How can a small helical protein fit a surface where greasy patches lie beside charges of both signs? MOB kinase activator 3A poses this problem, since covering a charged group strips away water that a binder must somehow compensate for. The structures and binding effects described here, however plausible, are computed rather than measured.

Target sequence: MSHALKQVFNKDKTFRPKRKFEPGTQRFELHKKAQASLNAGLDLKVAVQLPPGEEQNDWVAVHVVDFFNRINLIYGTISDYCTEQSCPVMSGGPRYEYRWQDEHKYRKPTALSAPQYMNLLMDWIEVQINNEDIFPTNVGTPFPRNFLPVVKKILSRLFRVFVHVYIHHFDRITQMGSEAHVNTCYKHFYYFVKEFNLIDTKELEPLKEMTAQMCH

Starting binder, a 72-residue minibinder with three helices: MIKRILAILERVEKKLKEELQKAKDEGESEKVIEKYKQQIEFNNALMLLPLSDEVSDEELEEAKEIIEKIFE

Each variant is made from the best design so far and compared with it. All changes are in the binder, and they carry forward only where stated.

## Variant 1

Which way does Arg4Thr + Leu6Val + Glu54Trp move binding?

Predicted binding deteriorates. In the first helix, Arg4 forms a salt bridge with target Asp58 and hydrogen bonds to a target loop's backbone at Pro136, Asn138 and Thr141. Threonine still bonds to that loop but cannot pair charges. This loss may outweigh the new contacts of Val6 and Trp54 with target Phe9 and Phe15, respectively.

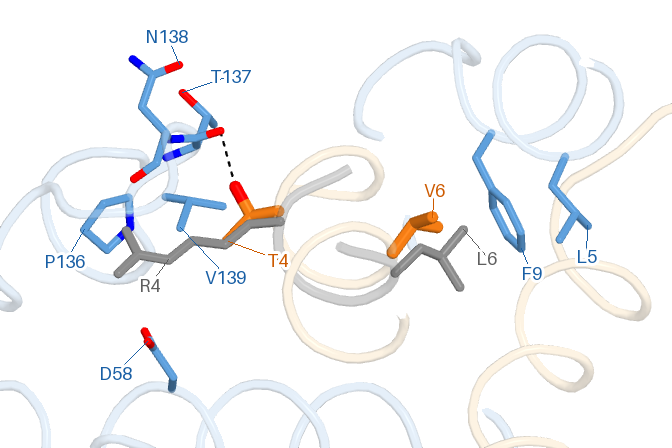
Arg4Thr + Leu6Val, old side chains gray and new ones orange, with target Phe9, Asp58 and Thr137 in blue. Dashes in these pictures mark polar contacts in a single prediction; only those that persist from model to model count as bonds in the text.

## Variant 2

Does Met1Gln + Arg4Glu + Phe71Trp favor or disfavor binding?

It is predicted to disfavor binding. Gln1 trades contact with target Phe135 for backbone hydrogen bonds, and Trp71 extends from target Lys33 to Glu29 and Leu30. Glu4, however, keeps only a contact with target Thr137, and its negative charge probably suits the neighborhood of Asp58 poorly.

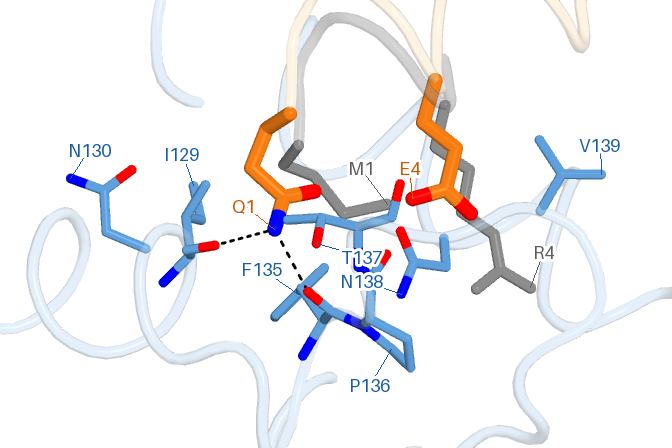
Met1Gln + Arg4Glu with target Ile129, Phe135 and Thr137.

## Variant 3

If Asp57Leu + Glu59Asp is introduced, does binding drop?

Yes, it is predicted to drop. In the third helix, Asp57 pairs with target Arg27, whereas leucine finds no lasting partner. Neither acid at position 59 has one either, making the lost salt bridge the likelier cause.

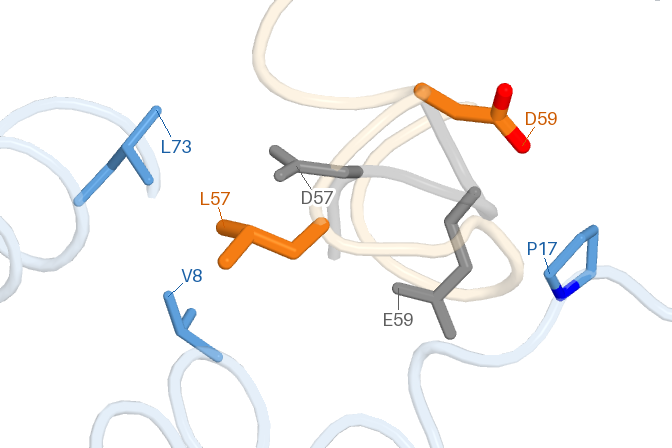
Asp57Leu + Glu59Asp, the old binder overlaid on the new pose, with target Val8, Pro17 and Leu73.

## Variant 4

Does Arg4Thr + Gln39Tyr + Leu60Gln hold the target more tightly?

Seemingly not; its predicted grip loosens greatly. The changes remove Arg4's charge, enlarge a side chain against target Val46, and put a polar group where leucine rests on target Gln26 and Arg27. The variant cannot be placed reliably, so its contacts are unknown.

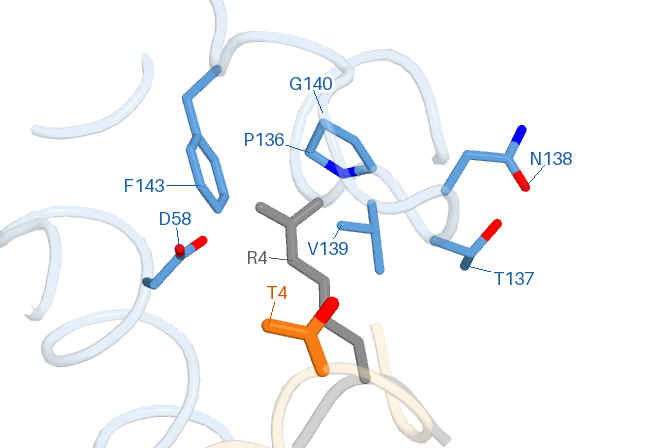
Arg4Thr with target Asp58, Pro136 and Asn138.

## Variant 5

Would Glu54Tyr + Val55Leu disrupt binding?

No, modelled binding looks undisturbed. Unlike the glutamate ending the second helix, Tyr54 engages target Phe15 and Asn69. Leu55 adds target Val8 and Phe9. The binder shifts and its Gln38 leaves target Leu42, perhaps offsetting these gains.

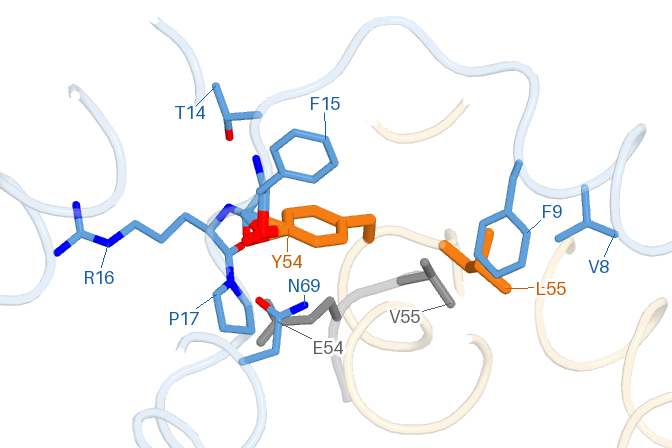
Glu54Tyr + Val55Leu, the old binder overlaid on the new pose, with target Phe9, Phe15 and Asn69.

## Variant 6

Does binding fall with Ile5Phe + Ser56Gln?

Yes, predicted binding falls. Phe5 meets the same target valines, Val62 and Val65, as isoleucine, so its bulk wins no new partner. In the binder's loop, position 56 loses its backbone hydrogen bond to target Arg27 as the binder shifts. Either change could be responsible.

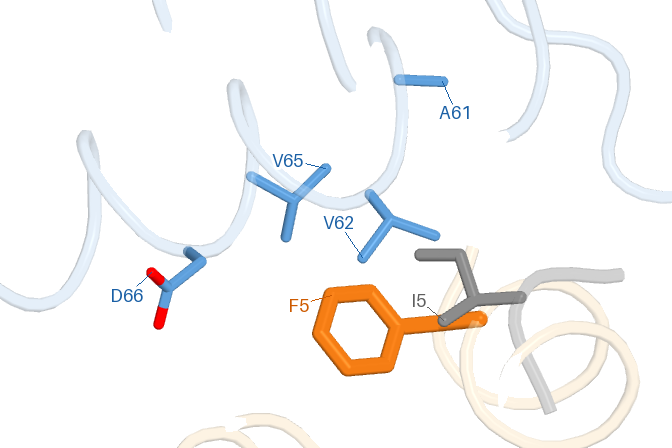
Ile5Phe with target Val62 and Val65.

## Variant 7

In which direction does Ser52His + Glu61Asn take binding?

No clear change is predicted. His52 exchanges serine's contacts with target Arg27, Leu30 and His31 for Phe15. Previously unengaged, position 61 now hydrogen bonds to target Gln26, so gains and losses may cancel.

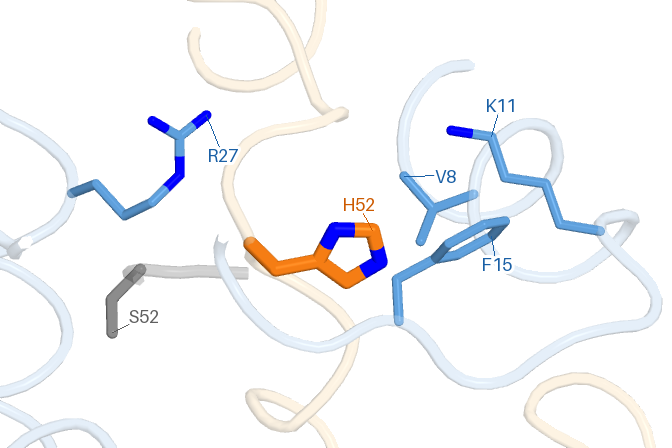
Ser52His, the old binder overlaid on the new pose, with target Phe15 and Arg27.

## Variant 8

Does Arg11Ala + Leu46Ser help or hinder binding?

It is predicted to hinder binding severely. Alanine cannot replace Arg11's salt bridges to target Glu54 and Asp58, and serine lacks the bulk that Leu46 sets against target Asp66. With no dependable structure for this variant, both explanations remain inferences.

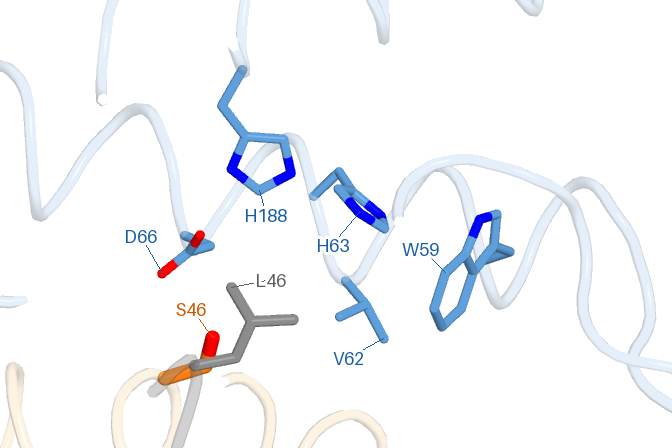
Leu46Ser with target Val62, His63 and Asp66.

## Variant 9

With Lys35Val + Gln38His in place, should binding decline?

Yes, a decline is expected. In the second helix, the long Lys35 reaches target Val46 and the short valine does not, while His38 preserves contact with target Leu42. Lost reach may matter, as may valine's weaker preference for helices.

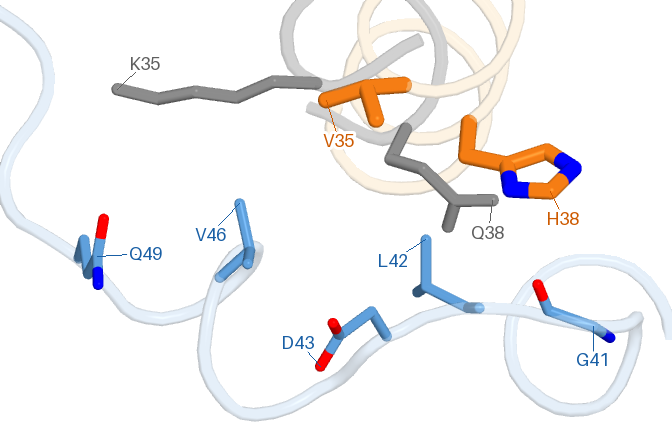
Lys35Val + Gln38His with target Leu42 and Val46.

## Variant 10

Does Ile8Arg + Val12Phe + Ile67Met tighten the binder's grip?

Apparently not; the modelled grip is far looser. Arg8 gains a salt bridge to target Asp58 and a hydrogen bond to the Pro136 backbone, exactly the interactions that the binder's Arg4 loses. The arginines seem to compete. New contacts, including Phe12 with target Trp59 and Met67 with target Lys33, do not rescue the variant.

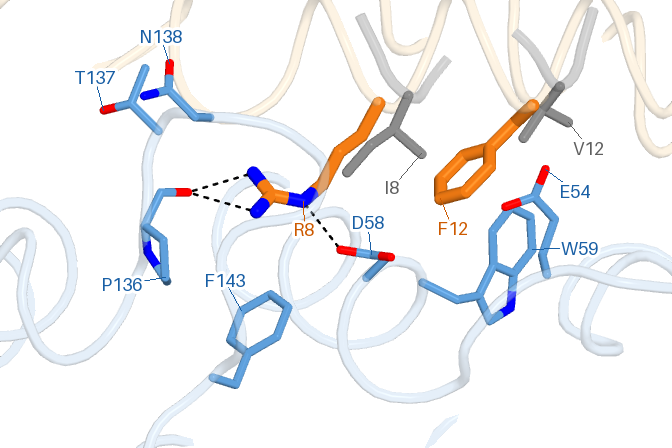
Ile8Arg + Val12Phe with target Asp58, Trp59 and Pro136.

## Variant 11

Would Arg4Val + Ile67Met interfere with binding?

Yes, computed binding is disrupted. Val4 still touches target Thr137 and Asn138, but its hydrocarbon side chain makes none of arginine's polar bonds. Position 67 also loses target Leu30, so both changes may contribute.

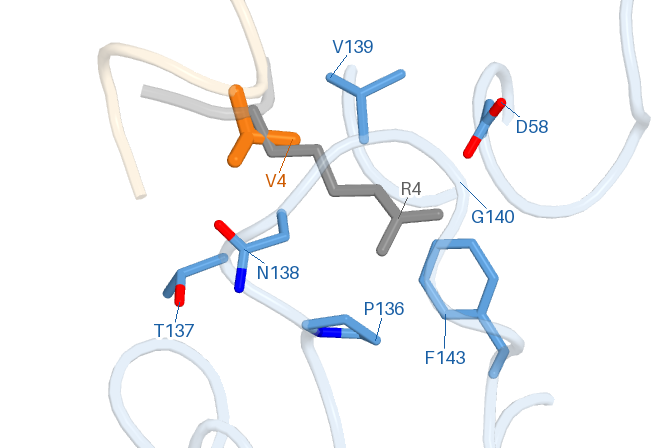
Arg4Val with target Asp58, Thr137 and Asn138.

## Variant 12

Does binding drop with Pro50Asn + Leu51Val?

No, predicted binding climbs, and both changes carry forward. Neither position holds the target firmly before or after, so their own contacts do not explain the gain. Removing proline may relieve strain in the second helix, where Leu49 now reaches target His31 and Asp53 reaches target Asn69.

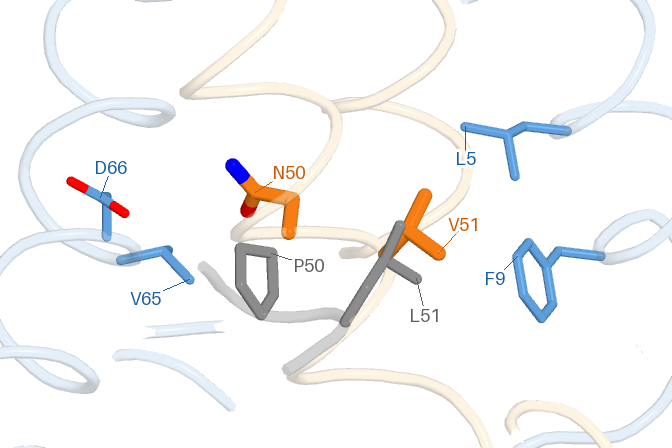
Pro50Asn + Leu51Val with target Leu5, Phe9, Val65 and Asp66.

## Variant 13

How does binding respond to Arg4Gln + Arg11Trp + Leu16Val?

Predicted binding deteriorates sharply, and no trustworthy arrangement emerges. Leu16 only grazes target Pro52, so the likelier cause is losing both arginines that face the target's acidic Glu54 and Asp58.

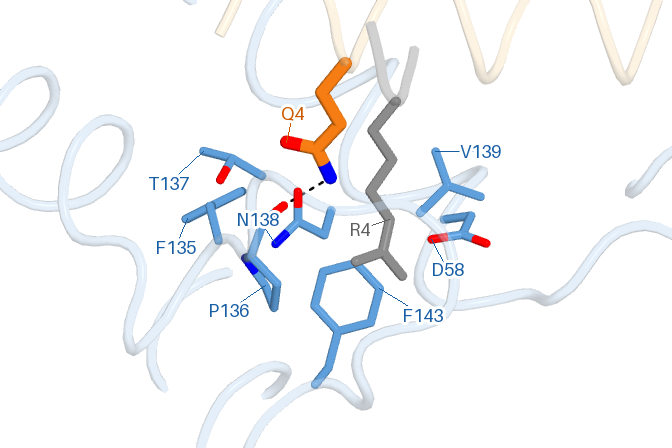
Arg4Gln with target Asp58, Pro136 and Phe143.

## Variant 14

Is Asp53Met + Glu54His + Val55Leu favorable or unfavorable for binding?

It is predicted to be favorable, and all three changes are kept. Asp53 sits near the like charge of target Asp66; methionine removes that repulsion and settles against target Phe21 and Leu73. His54 firms up faint contacts with target Phe15 and Asn69, and Leu55 gains target Phe9. Since Glu54Tyr + Val55Leu leaves predicted binding level in the starting design, Met53 is a plausible contributor, though no variant isolates it.

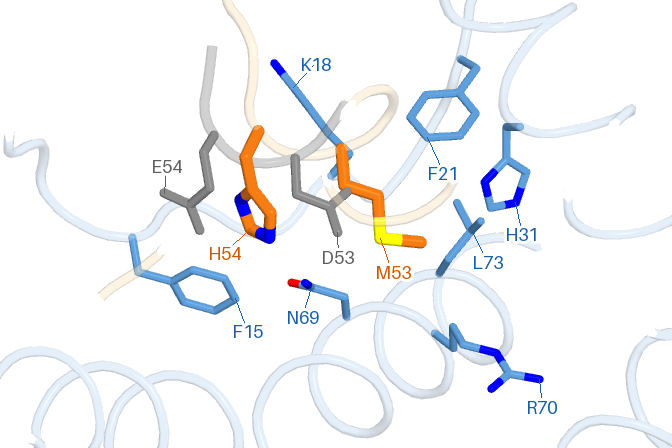
Asp53Met + Glu54His with target Phe15, Phe21, Asn69 and Leu73.

## Variant 15

If Arg11Lys + Phe42Val is introduced, does binding weaken?

No, it is predicted to stay level. Lys11 keeps the salt bridge to target Glu54 but not Asp58. Val42 retains target Leu38, Leu42 and Ala47 while losing Leu44, Trp59, His63 and His188. The contacts do not explain why these losses cost so little.

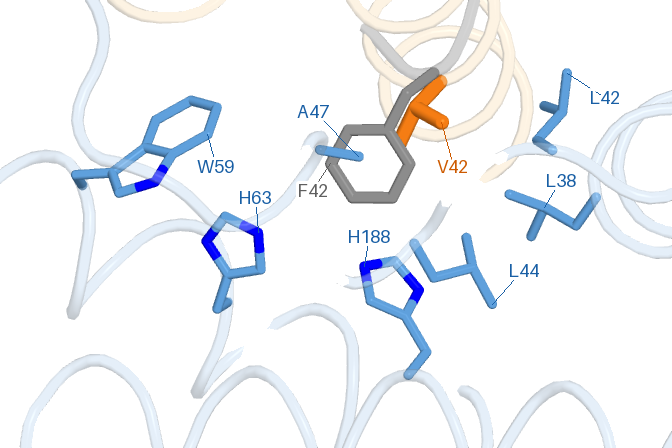
Phe42Val with target Leu38, Leu42, Ala47 and Trp59.

## Variant 16

Does Ser56Glu + Ile67Tyr give a firmer hold?

Seemingly not; the computed hold stays similar. Position 56 only skims target Lys13 and Arg27 either way. Tyr67 keeps target Leu30 and adds a hydrogen bond to Gln26, which may merely replace one with water.

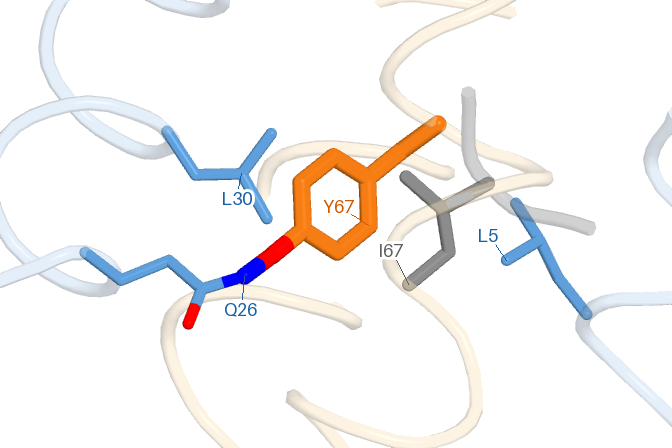
Ile67Tyr with target Leu5, Gln26 and Leu30.

## Variant 17

Would Leu49Phe + Lys64Val disturb binding?

No, it enhances predicted binding, and both changes are kept. Phe49 retains target Ala34 and Arg70 and adds His31, Gln35 and Leu38, suggesting that the broad ring fills this space better. Val64 rests against target Gln26, which lysine only brushes, so the credit may be shared.

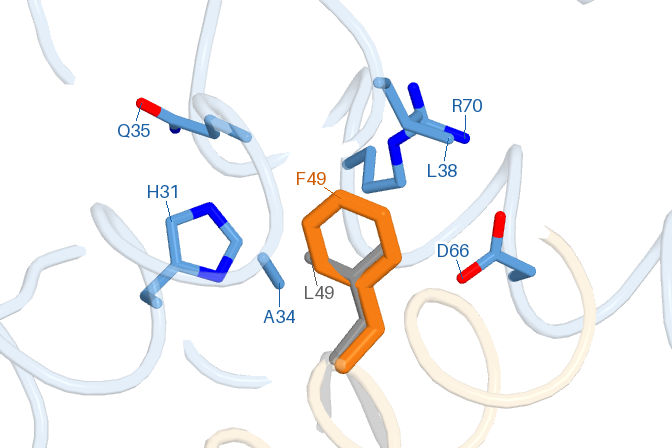
Leu49Phe with target His31, Gln35, Leu38 and Arg70.

## Variant 18

Does Gln38Tyr + Leu46Ala lower binding?

Yes, modelled binding drops. Tyr38 covers more of the target, including Val46 and Ala47, but forfeits glutamine's hydrogen bond to the target's Asp43 backbone. Ala46 gives up light contacts around target Trp59 and Val62, possibly leaving a gap.

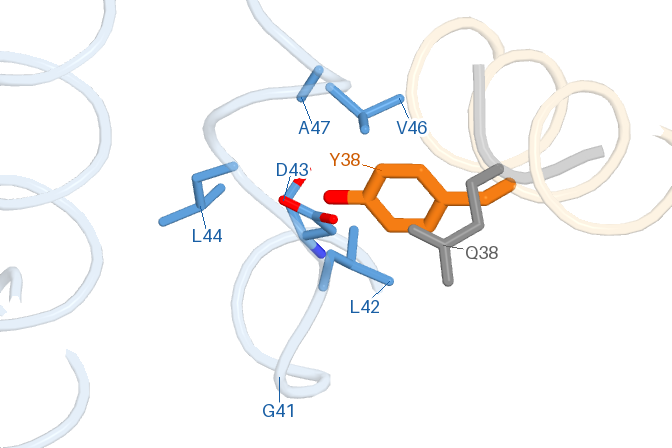
Gln38Tyr with target Leu42, Asp43 and Val46.

## The overall best design

The best design combines Leu49Phe + Pro50Asn + Leu51Val + Asp53Met + Glu54His + Val55Leu + Lys64Val and is predicted to bind far better than the starting one.

Final sequence: MIKRILAILERVEKKLKEELQKAKDEGESEKVIEKYKQQIEFNNALMLFNVSMHLSDEELEEAVEIIEKIFE

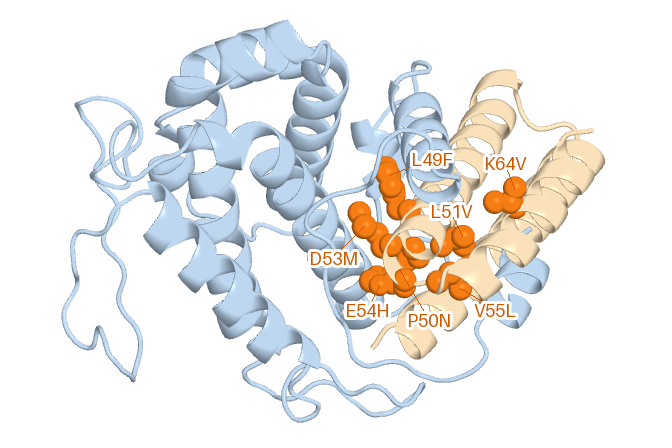
The final complex, target pale blue and binder pale orange, with side chains that differ from the start as orange spheres.

## What this target wants

Because changes always come in groups, preferences at single positions are inferred. On the binder's first helix, the predictions favor positive charge facing target Glu54 and Asp58: arginine at position 4, which also bonds to the neighboring target loop, and arginine or lysine at 11.

Along the second helix and the following loop, they favor hydrophobic side chains at 46, 49, 53 and 55, with hydrogen-bonding residues at 38 and 54. Position 42 tolerates valine as well as phenylalanine. On the third helix, they favor an acid at 57 for target Arg27.

The predictions argue against replacing Arg4, adding a rival arginine at 8, shrinking Leu46, keeping proline at 50, or leaving an acid at 53 beside target Asp66.